Biochemist: The target is bacterial mannose-6-phosphate isomerase: MIEKISLLPEADRLTEFWSQRVLAQGNGTLFKVAKGIGSTTWHRHDDQDETFLLLEGTLTVQLRDGDVELSPGDLLVIPRGVEHCPRADDEVKFLLVGPEITSTAAGGKPAWS

The starting nanobody is: EVQLVESGGGLVQPGGSLTLSCAASGFTVSDADMAWYRQAPGKKRELVAGVTTKGNPYYMDSVKGRFTISRDNAKNSVYLQMNSLRAEDTAVYYCAAIIRDSRSAPYWGQGTLVTVSS

Computed backbone of the complex, before any changes:
Amino acid sequence: MIEKISLLPEADRLTEFWSQRVLAQGNGTLFKVAKGIGSTTWHRHDDQDETFLLLEGTLTVQLRDGDVELSPGDLLVIPRGVEHCPRADDEVKFLLVGPEITSTAAGGKPAWS
Amino acid sequence: EVQLVESGGGLVQPGGSLTLSCAASGFTVSDADMAWYRQAPGKKRELVAGVTTKGNPYYMDSVKGRFTISRDNAKNSVYLQMNSLRAEDTAVYYCAAIIRDSRSAPYWGQGTLVTVSS
């Protein structure tokens, strides 16, 4: 059965910050939701691009050559190999799109490594 | 140079209260995202509460309403007020800092033990 997924309600059910939950898969791509507040660590993904779509709040994606601020509805693609450090001063909810979970530890928990 | 020193841990009965302190040196606490983590025996270290550089607090769900994080810029310190303590709150509590614009990993304190037992 084909069913819609409401992204914000799924993000509201998350219990951990900076942890990705896979909601759907299509064309070899995962659609994952996360929430965040505070800072992550500087990291990069050498084998995939990472796409952020901001759903709620304001997300700052820190880059070595300047920060990018996302508002709801904004999309940003971080190419593979590019260091980045997402942070938020208030809670954010966002969609991540890519072929794999981009976690540093257990494939779903991007906090500290 | 950078140091985080936790204090205030101890033995407390269920339903009791403790205040943890984290004294920072080598940086200004308002320049960092400050957080408390805990690690119970046999478990992974987990986030408990944090405060952003703008002073906005956040909490894991199981401690919301019971724990309060605060920051005192004059004393360069962060506190965790823990109320209504439960046995599952027993852990070593660590203060952590991610200094804004630093390329380094988070800084960690040595930890302070909290035991909740009747």

Structural biologist: All structures and outcomes here come from computation, not experiment.

Biochemist: The first trial is Y58N, numbering sequentially along each chain. Our Tyr58, in CDR2, rests against target Phe17, Ile37 and Gly38. Which way does binding move?

Structural biologist: Sharply downward, in the prediction. No reliable binding pose emerges, probably because a small, polar asparagine cannot cover that hydrophobic patch.

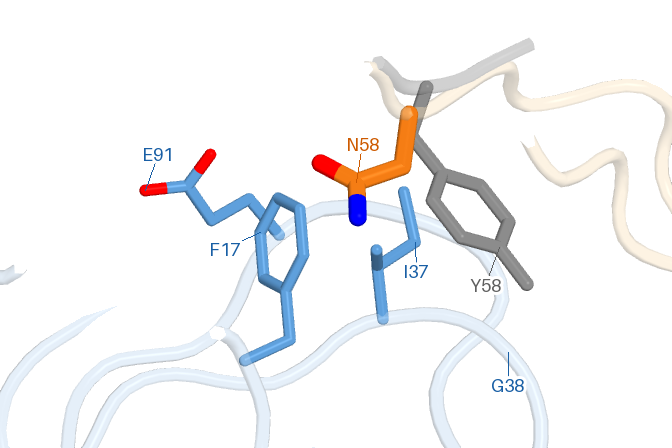
Y58N overlaid on the reference pose, with the old side chain gray, the new one orange, and target Phe17, Ile37, Gly38 and Glu91 blue. Each close-up shows one of several predicted models, with close polar atoms joined by dashes; the text follows the consensus of the predictions, so the two can differ.

Biochemist: In CDR3, our Arg100 forms a salt bridge with target Asp89 but lies near the target's positive Arg87. Does R100E make a weaker binder?

Structural biologist: Yes, it is predicted to be much weaker, with no dependable placement. Reversing the charge likely turns attraction to the target's Asp89 into repulsion.

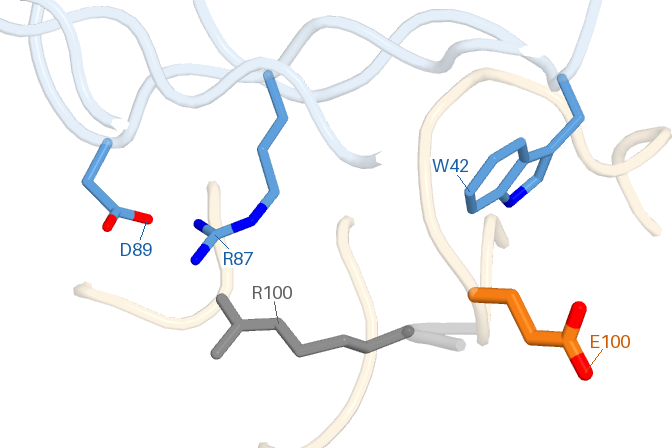
R100E overlaid on the reference pose, with target Trp42, Arg87 and Asp89.

Biochemist: Y58V replaces the ring lying on target Phe17, Ile37 and Gly38 with valine. Up, down or flat?

Structural biologist: Modelled binding is far down, and the pose is uncertain. Since both valine and asparagine fail, the patch seems to need the ring's reach and breadth, beyond hydrophobicity alone.

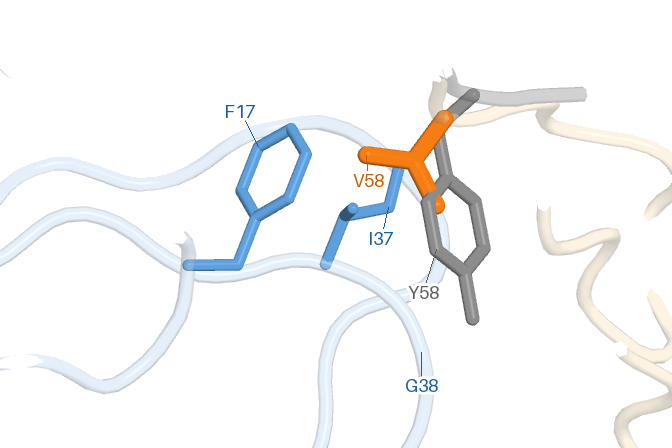
Y58V overlaid on the reference pose, with target Phe17, Ile37 and Gly38.

Biochemist: Asn56 in CDR2 hydrogen-bonds to the target's Asp90 and Asp89 backbone. Does N56S leave binding intact?

Structural biologist: Yes, predicted binding is essentially untouched. Serine makes both bonds, so a shorter polar group appears sufficient. Our Lys54 gains a salt bridge to target Asp90, while packing against target Gly38 and Thr41 loosens. The starting design remains the reference.

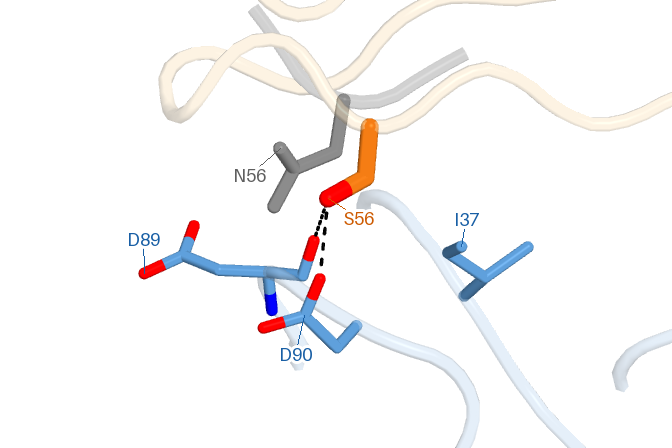
N56S beside target Ile37, Asp89 and Asp90.

Biochemist: R100D puts aspartate in place of the arginine paired with target Asp89. Is that better or worse than the reference?

Structural biologist: Far worse, computationally, with no convincing complex. Acids of both lengths fail, which suggests this position needs arginine's charge, its reach, or both.

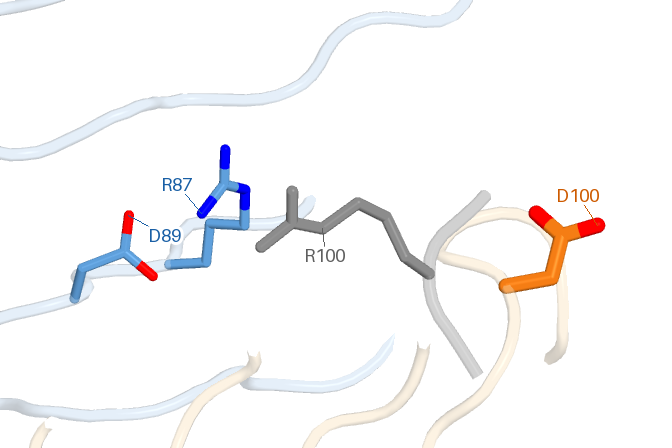
R100D overlaid on the reference pose, with target Arg87 and Asp89.

Biochemist: Ala105 in CDR3 has no consistent contact with the target. In which direction does A105E take binding?

Structural biologist: Strongly upward in the prediction, making this the new reference. Glu105 has no consistent contact either, but salt bridges appear from our Asp33 to target Arg87 and our Arg100 to target Asp67. Our Arg103 leaves the like-charged target Arg64, and Asp33 loses its bond to the target's Ser39 backbone. The benefit looks indirect, perhaps from the acid repositioning an arginine-bearing loop.

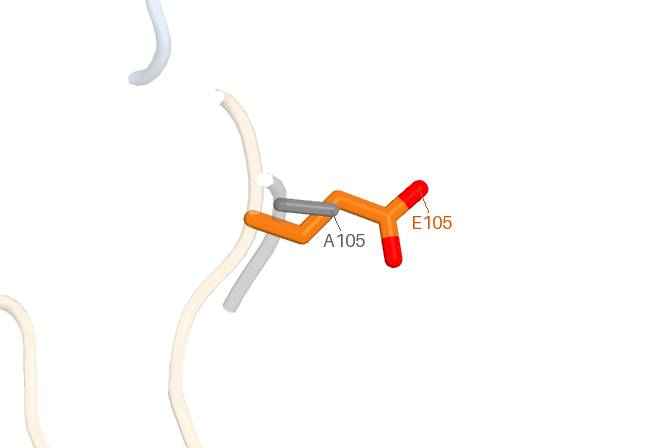
A105E, with no target residue near enough to draw.

Biochemist: Thr53 in CDR2 hydrogen-bonds to target Asp89. Up, down or flat after T53Q?

Structural biologist: Predicted binding is up, and the mutation joins the reference. Gln53 lies against target Arg87 and bonds to target Asp89 through its own backbone. Our Thr52 and Lys54 also gain bonds to that aspartate, and our Arg100 to the target's Leu63 backbone. CDR2 may simply sit better as a whole.

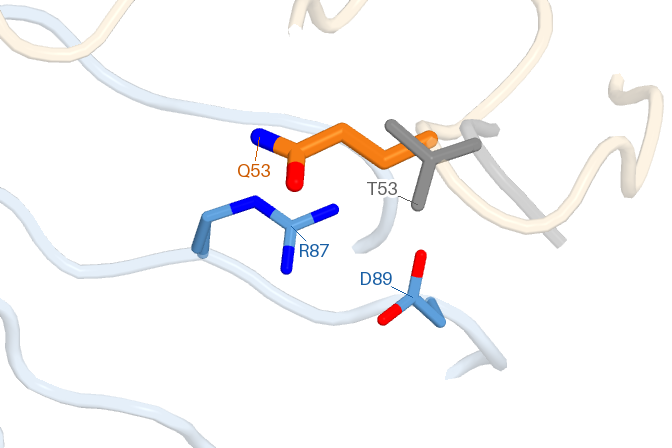
T53Q beside target Arg87 and Asp89.

Biochemist: Ser104 in CDR3 bonds through its backbone to target Thr41. Does binding survive S104N?

Structural biologist: Yes, it is computed to be about the same, so the reference stays. Asn104 hydrogen-bonds to target Arg64, possibly offsetting the bonds lost from our Gln53 to target Asp89 and our Arg100 to target Leu63.

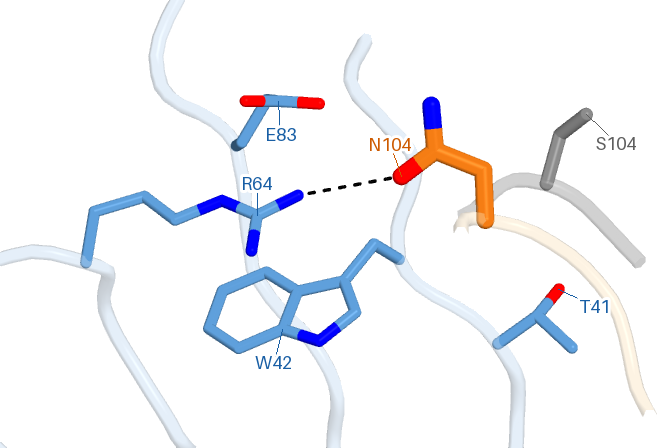
S104N with target Thr41, Trp42, Arg64 and Glu83.

Biochemist: Ile98 in CDR3 touches target Ser39 and Thr41. Is I98T better or worse?

Structural biologist: Neither; predicted binding is about equal, and isoleucine stays. Thr98 keeps only the Ser39 contact and our Thr52 loses its bond to target Asp89, but our Arg100 settles against target Trp42 and Gln62, which may compensate.

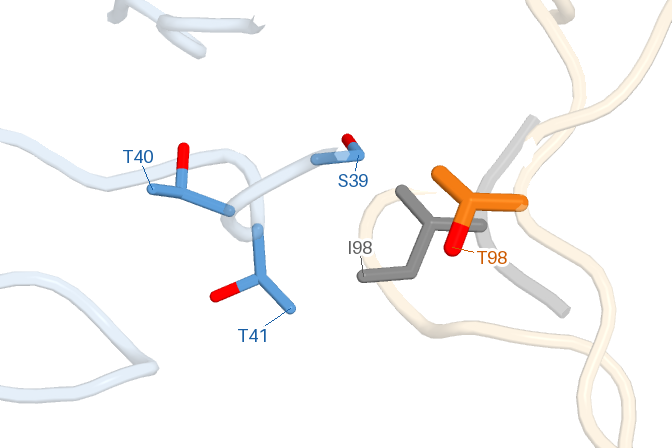
I98T with target Ser39, Thr40 and Thr41.

Biochemist: Pro106 in CDR3 nestles against target Thr41 and Trp112. Which way does P106Y send binding?

Structural biologist: Steeply downward, as modelled, leaving no trustworthy pose. Tyrosine may be too bulky here, and it gives up proline's restraint on the backbone.

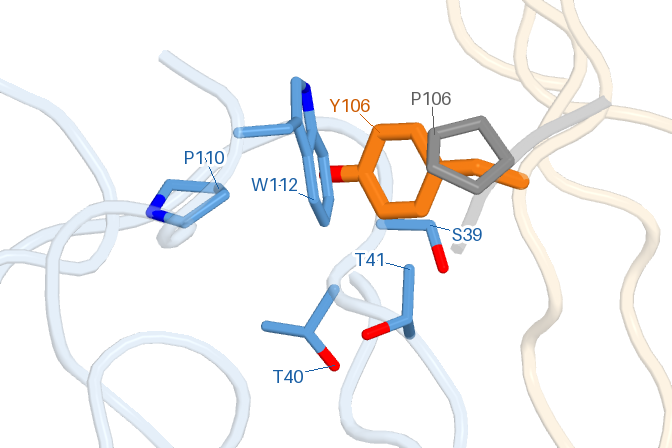
P106Y overlaid on the reference pose, with target residues including Thr41, Pro110 and Trp112.

Biochemist: P106T offers target Thr41 and Trp112 a threonine instead of that proline. Is the binder weaker?

Structural biologist: Yes, it is expected to be far weaker, and again cannot be placed reliably. Bulk alone cannot explain both mutations, so proline's rigidity and ring shape probably matter.

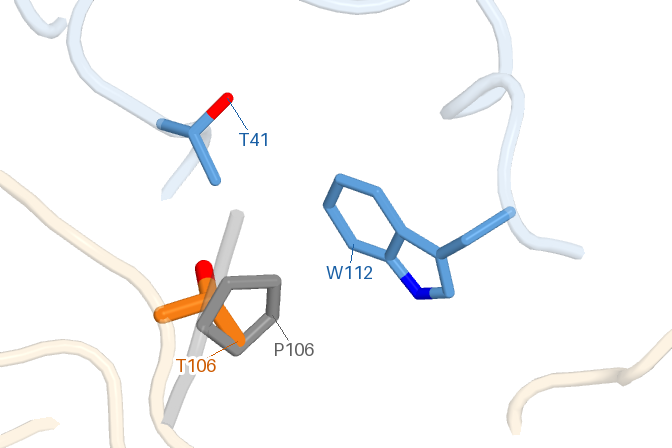
P106T overlaid on the reference pose, with target Thr41 and Trp112.

Biochemist: The backbone of Ser102 in CDR3 bonds to target Arg64. Up, down or flat with S102V?

Structural biologist: Down, in the prediction, so serine stays. Val102 only grazes target Trp42, and hydrogen bonds to target Asp89 and Leu63 disappear elsewhere. A branched side chain may bend the loop unfavorably.

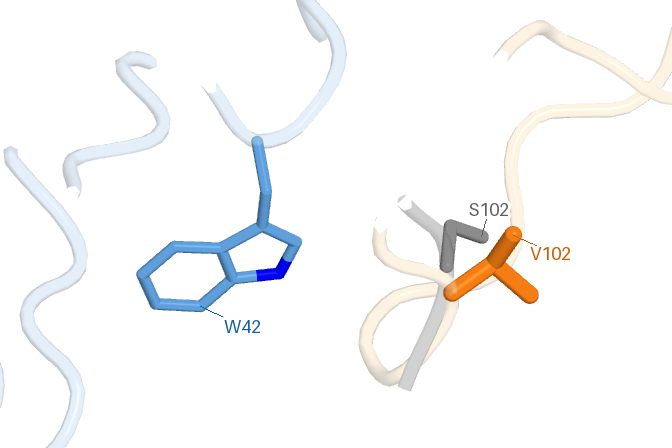
S102V beside target Trp42.

Biochemist: I98F exchanges the isoleucine on target Ser39 and Thr41 for phenylalanine. Is binding preserved?

Structural biologist: Yes, and it is predicted to improve, so this becomes the reference. Phe98 itself contacts only target Ser39, and our Thr52 loses a bond to target Asp89. However, our Asp33 now bonds to that serine, while target Trp42 gains packing from our Arg100 and a backbone-to-backbone bond with our Ser104. The ring plausibly helps seat its neighbors.

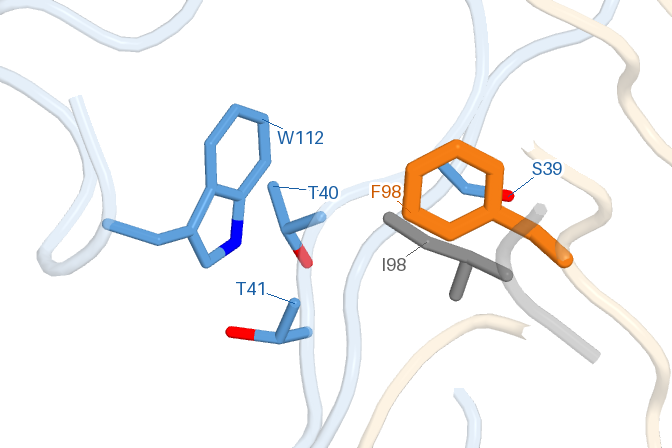
I98F with target Ser39, Thr40, Thr41 and Trp112.

Biochemist: Our Gln53 leans on target Arg87. Does Q53V shift binding either way?

Structural biologist: No real shift is predicted, and glutamine stays. Val53 merely brushes target Arg87 and Asp89, while our Asp33 gains a bond to the target's Ser39 backbone and our Arg100 meets target Gln62. The glutamine amide thus seems dispensable in this background.

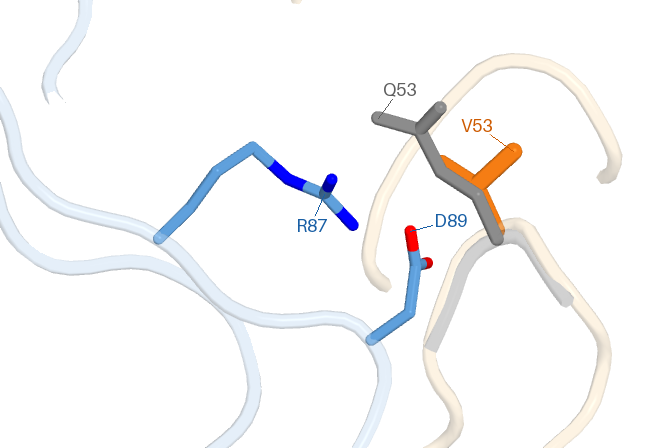
Q53V beside target Arg87 and Asp89.

Biochemist: F98Y adds a hydroxyl to the ring resting on target Ser39. Does that weaken the binder?

Structural biologist: Not weaker, just equivalent in the model, so phenylalanine stays. Tyr98 touches target Ser39 and Thr40, but our Asp33 loses its bond to that serine, and our framework Tyr37 its packing on target Trp112. Either aromatic ring appears to serve.

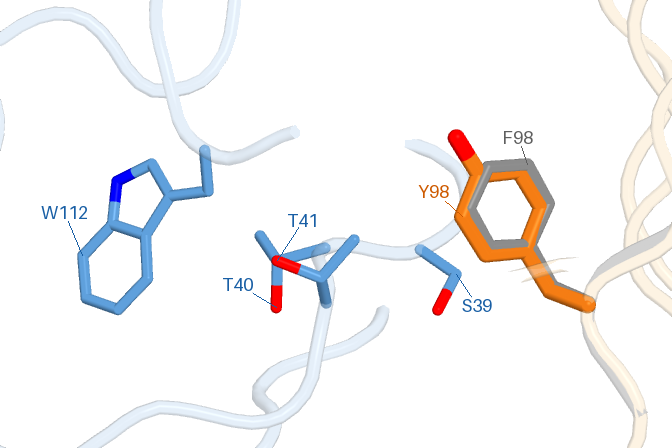
F98Y with target Ser39, Thr40, Thr41 and Trp112.

Biochemist: Asp33 in CDR1 sits against target Gly38 and Ser39, bonds to the latter, and pairs with target Arg87, though the target's like-charged Asp89 is close. Up, down or flat for D33S?

Structural biologist: Far down, by prediction. Ser33 scarcely reaches target Gly38 and Ser39, and our Ser104 loses its bond to target Arg64. New packing by our Met60 on target Phe17 and our Phe98 on target Thr40 does not rescue it. Aspartate's salt bridge and hydrogen bond likely outweigh the nearby repulsion.

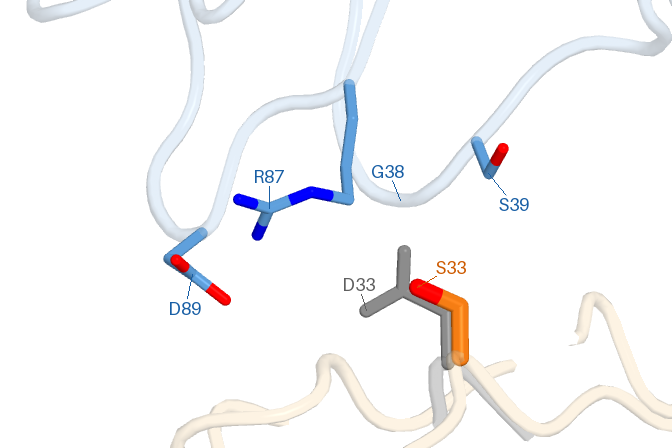
D33S with target Gly38, Ser39, Arg87 and Asp89.

Biochemist: Asp101 in CDR3 uses its backbone to bond to target Arg64. Does D101E leave binding intact?

Structural biologist: Yes, computed binding hardly changes, and the reference stands. Glu101 has no persistent contact. Our Phe98 gains packing on target Thr40 and Thr41, our Asp33 loses its bond to target Ser39, and contacts with target Trp42 rearrange, apparently an even trade.

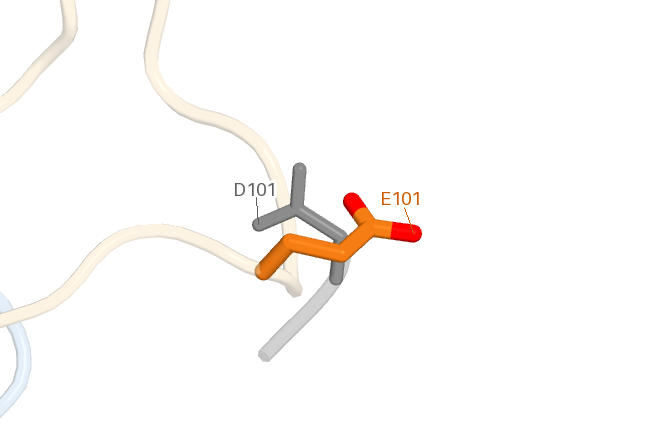
D101E, with no target residue near enough to draw.

Biochemist: Which design is best overall?

Structural biologist: A105E+T53Q+I98F, predicted to bind far better than the start, with a confidently modelled interface: EVQLVESGGGLVQPGGSLTLSCAASGFTVSDADMAWYRQAPGKKRELVAGVTQKGNPYYMDSVKGRFTISRDNAKNSVYLQMNSLRAEDTAVYYCAAFIRDSRSEPYWGQGTLVTVSS

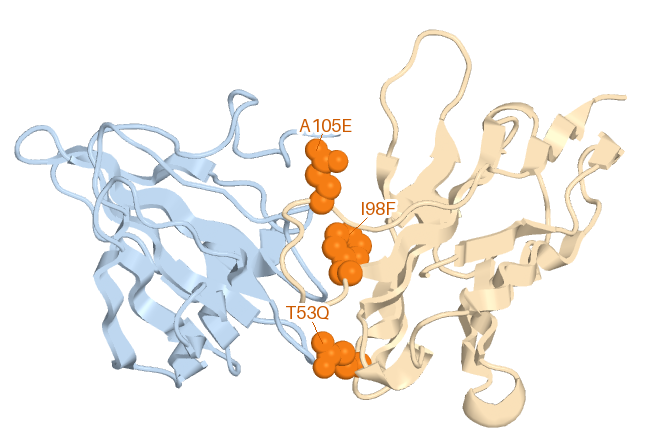
The final complex, with the target pale blue, the binder pale orange and the side chains of A105E+T53Q+I98F as orange spheres.

Biochemist: What does this target want from a binder?

Structural biologist: The predictions favor an aromatic ring at binder position 58 over target Phe17 and Ile37, aspartate at 33 facing target Arg87 and Ser39, and proline at 106, initially against target Thr41 and Trp112. They favor arginine at 100, which ends up paired with target Asp67, and CDR2 hydrogen bonds to target Asp89 and Asp90, with asparagine or serine at 56.

On the binder, glutamate at 105 and an aromatic residue at 98 seem to help largely through other residues. Glutamine beats threonine at 53, with valine about as good as glutamine, and positions 101 and 104 tolerate the conservative mutations tried. The predictions argue against shrinking our Tyr58, putting an acid at 100, replacing our Pro106, trading our Asp33 for serine, or placing valine at 102.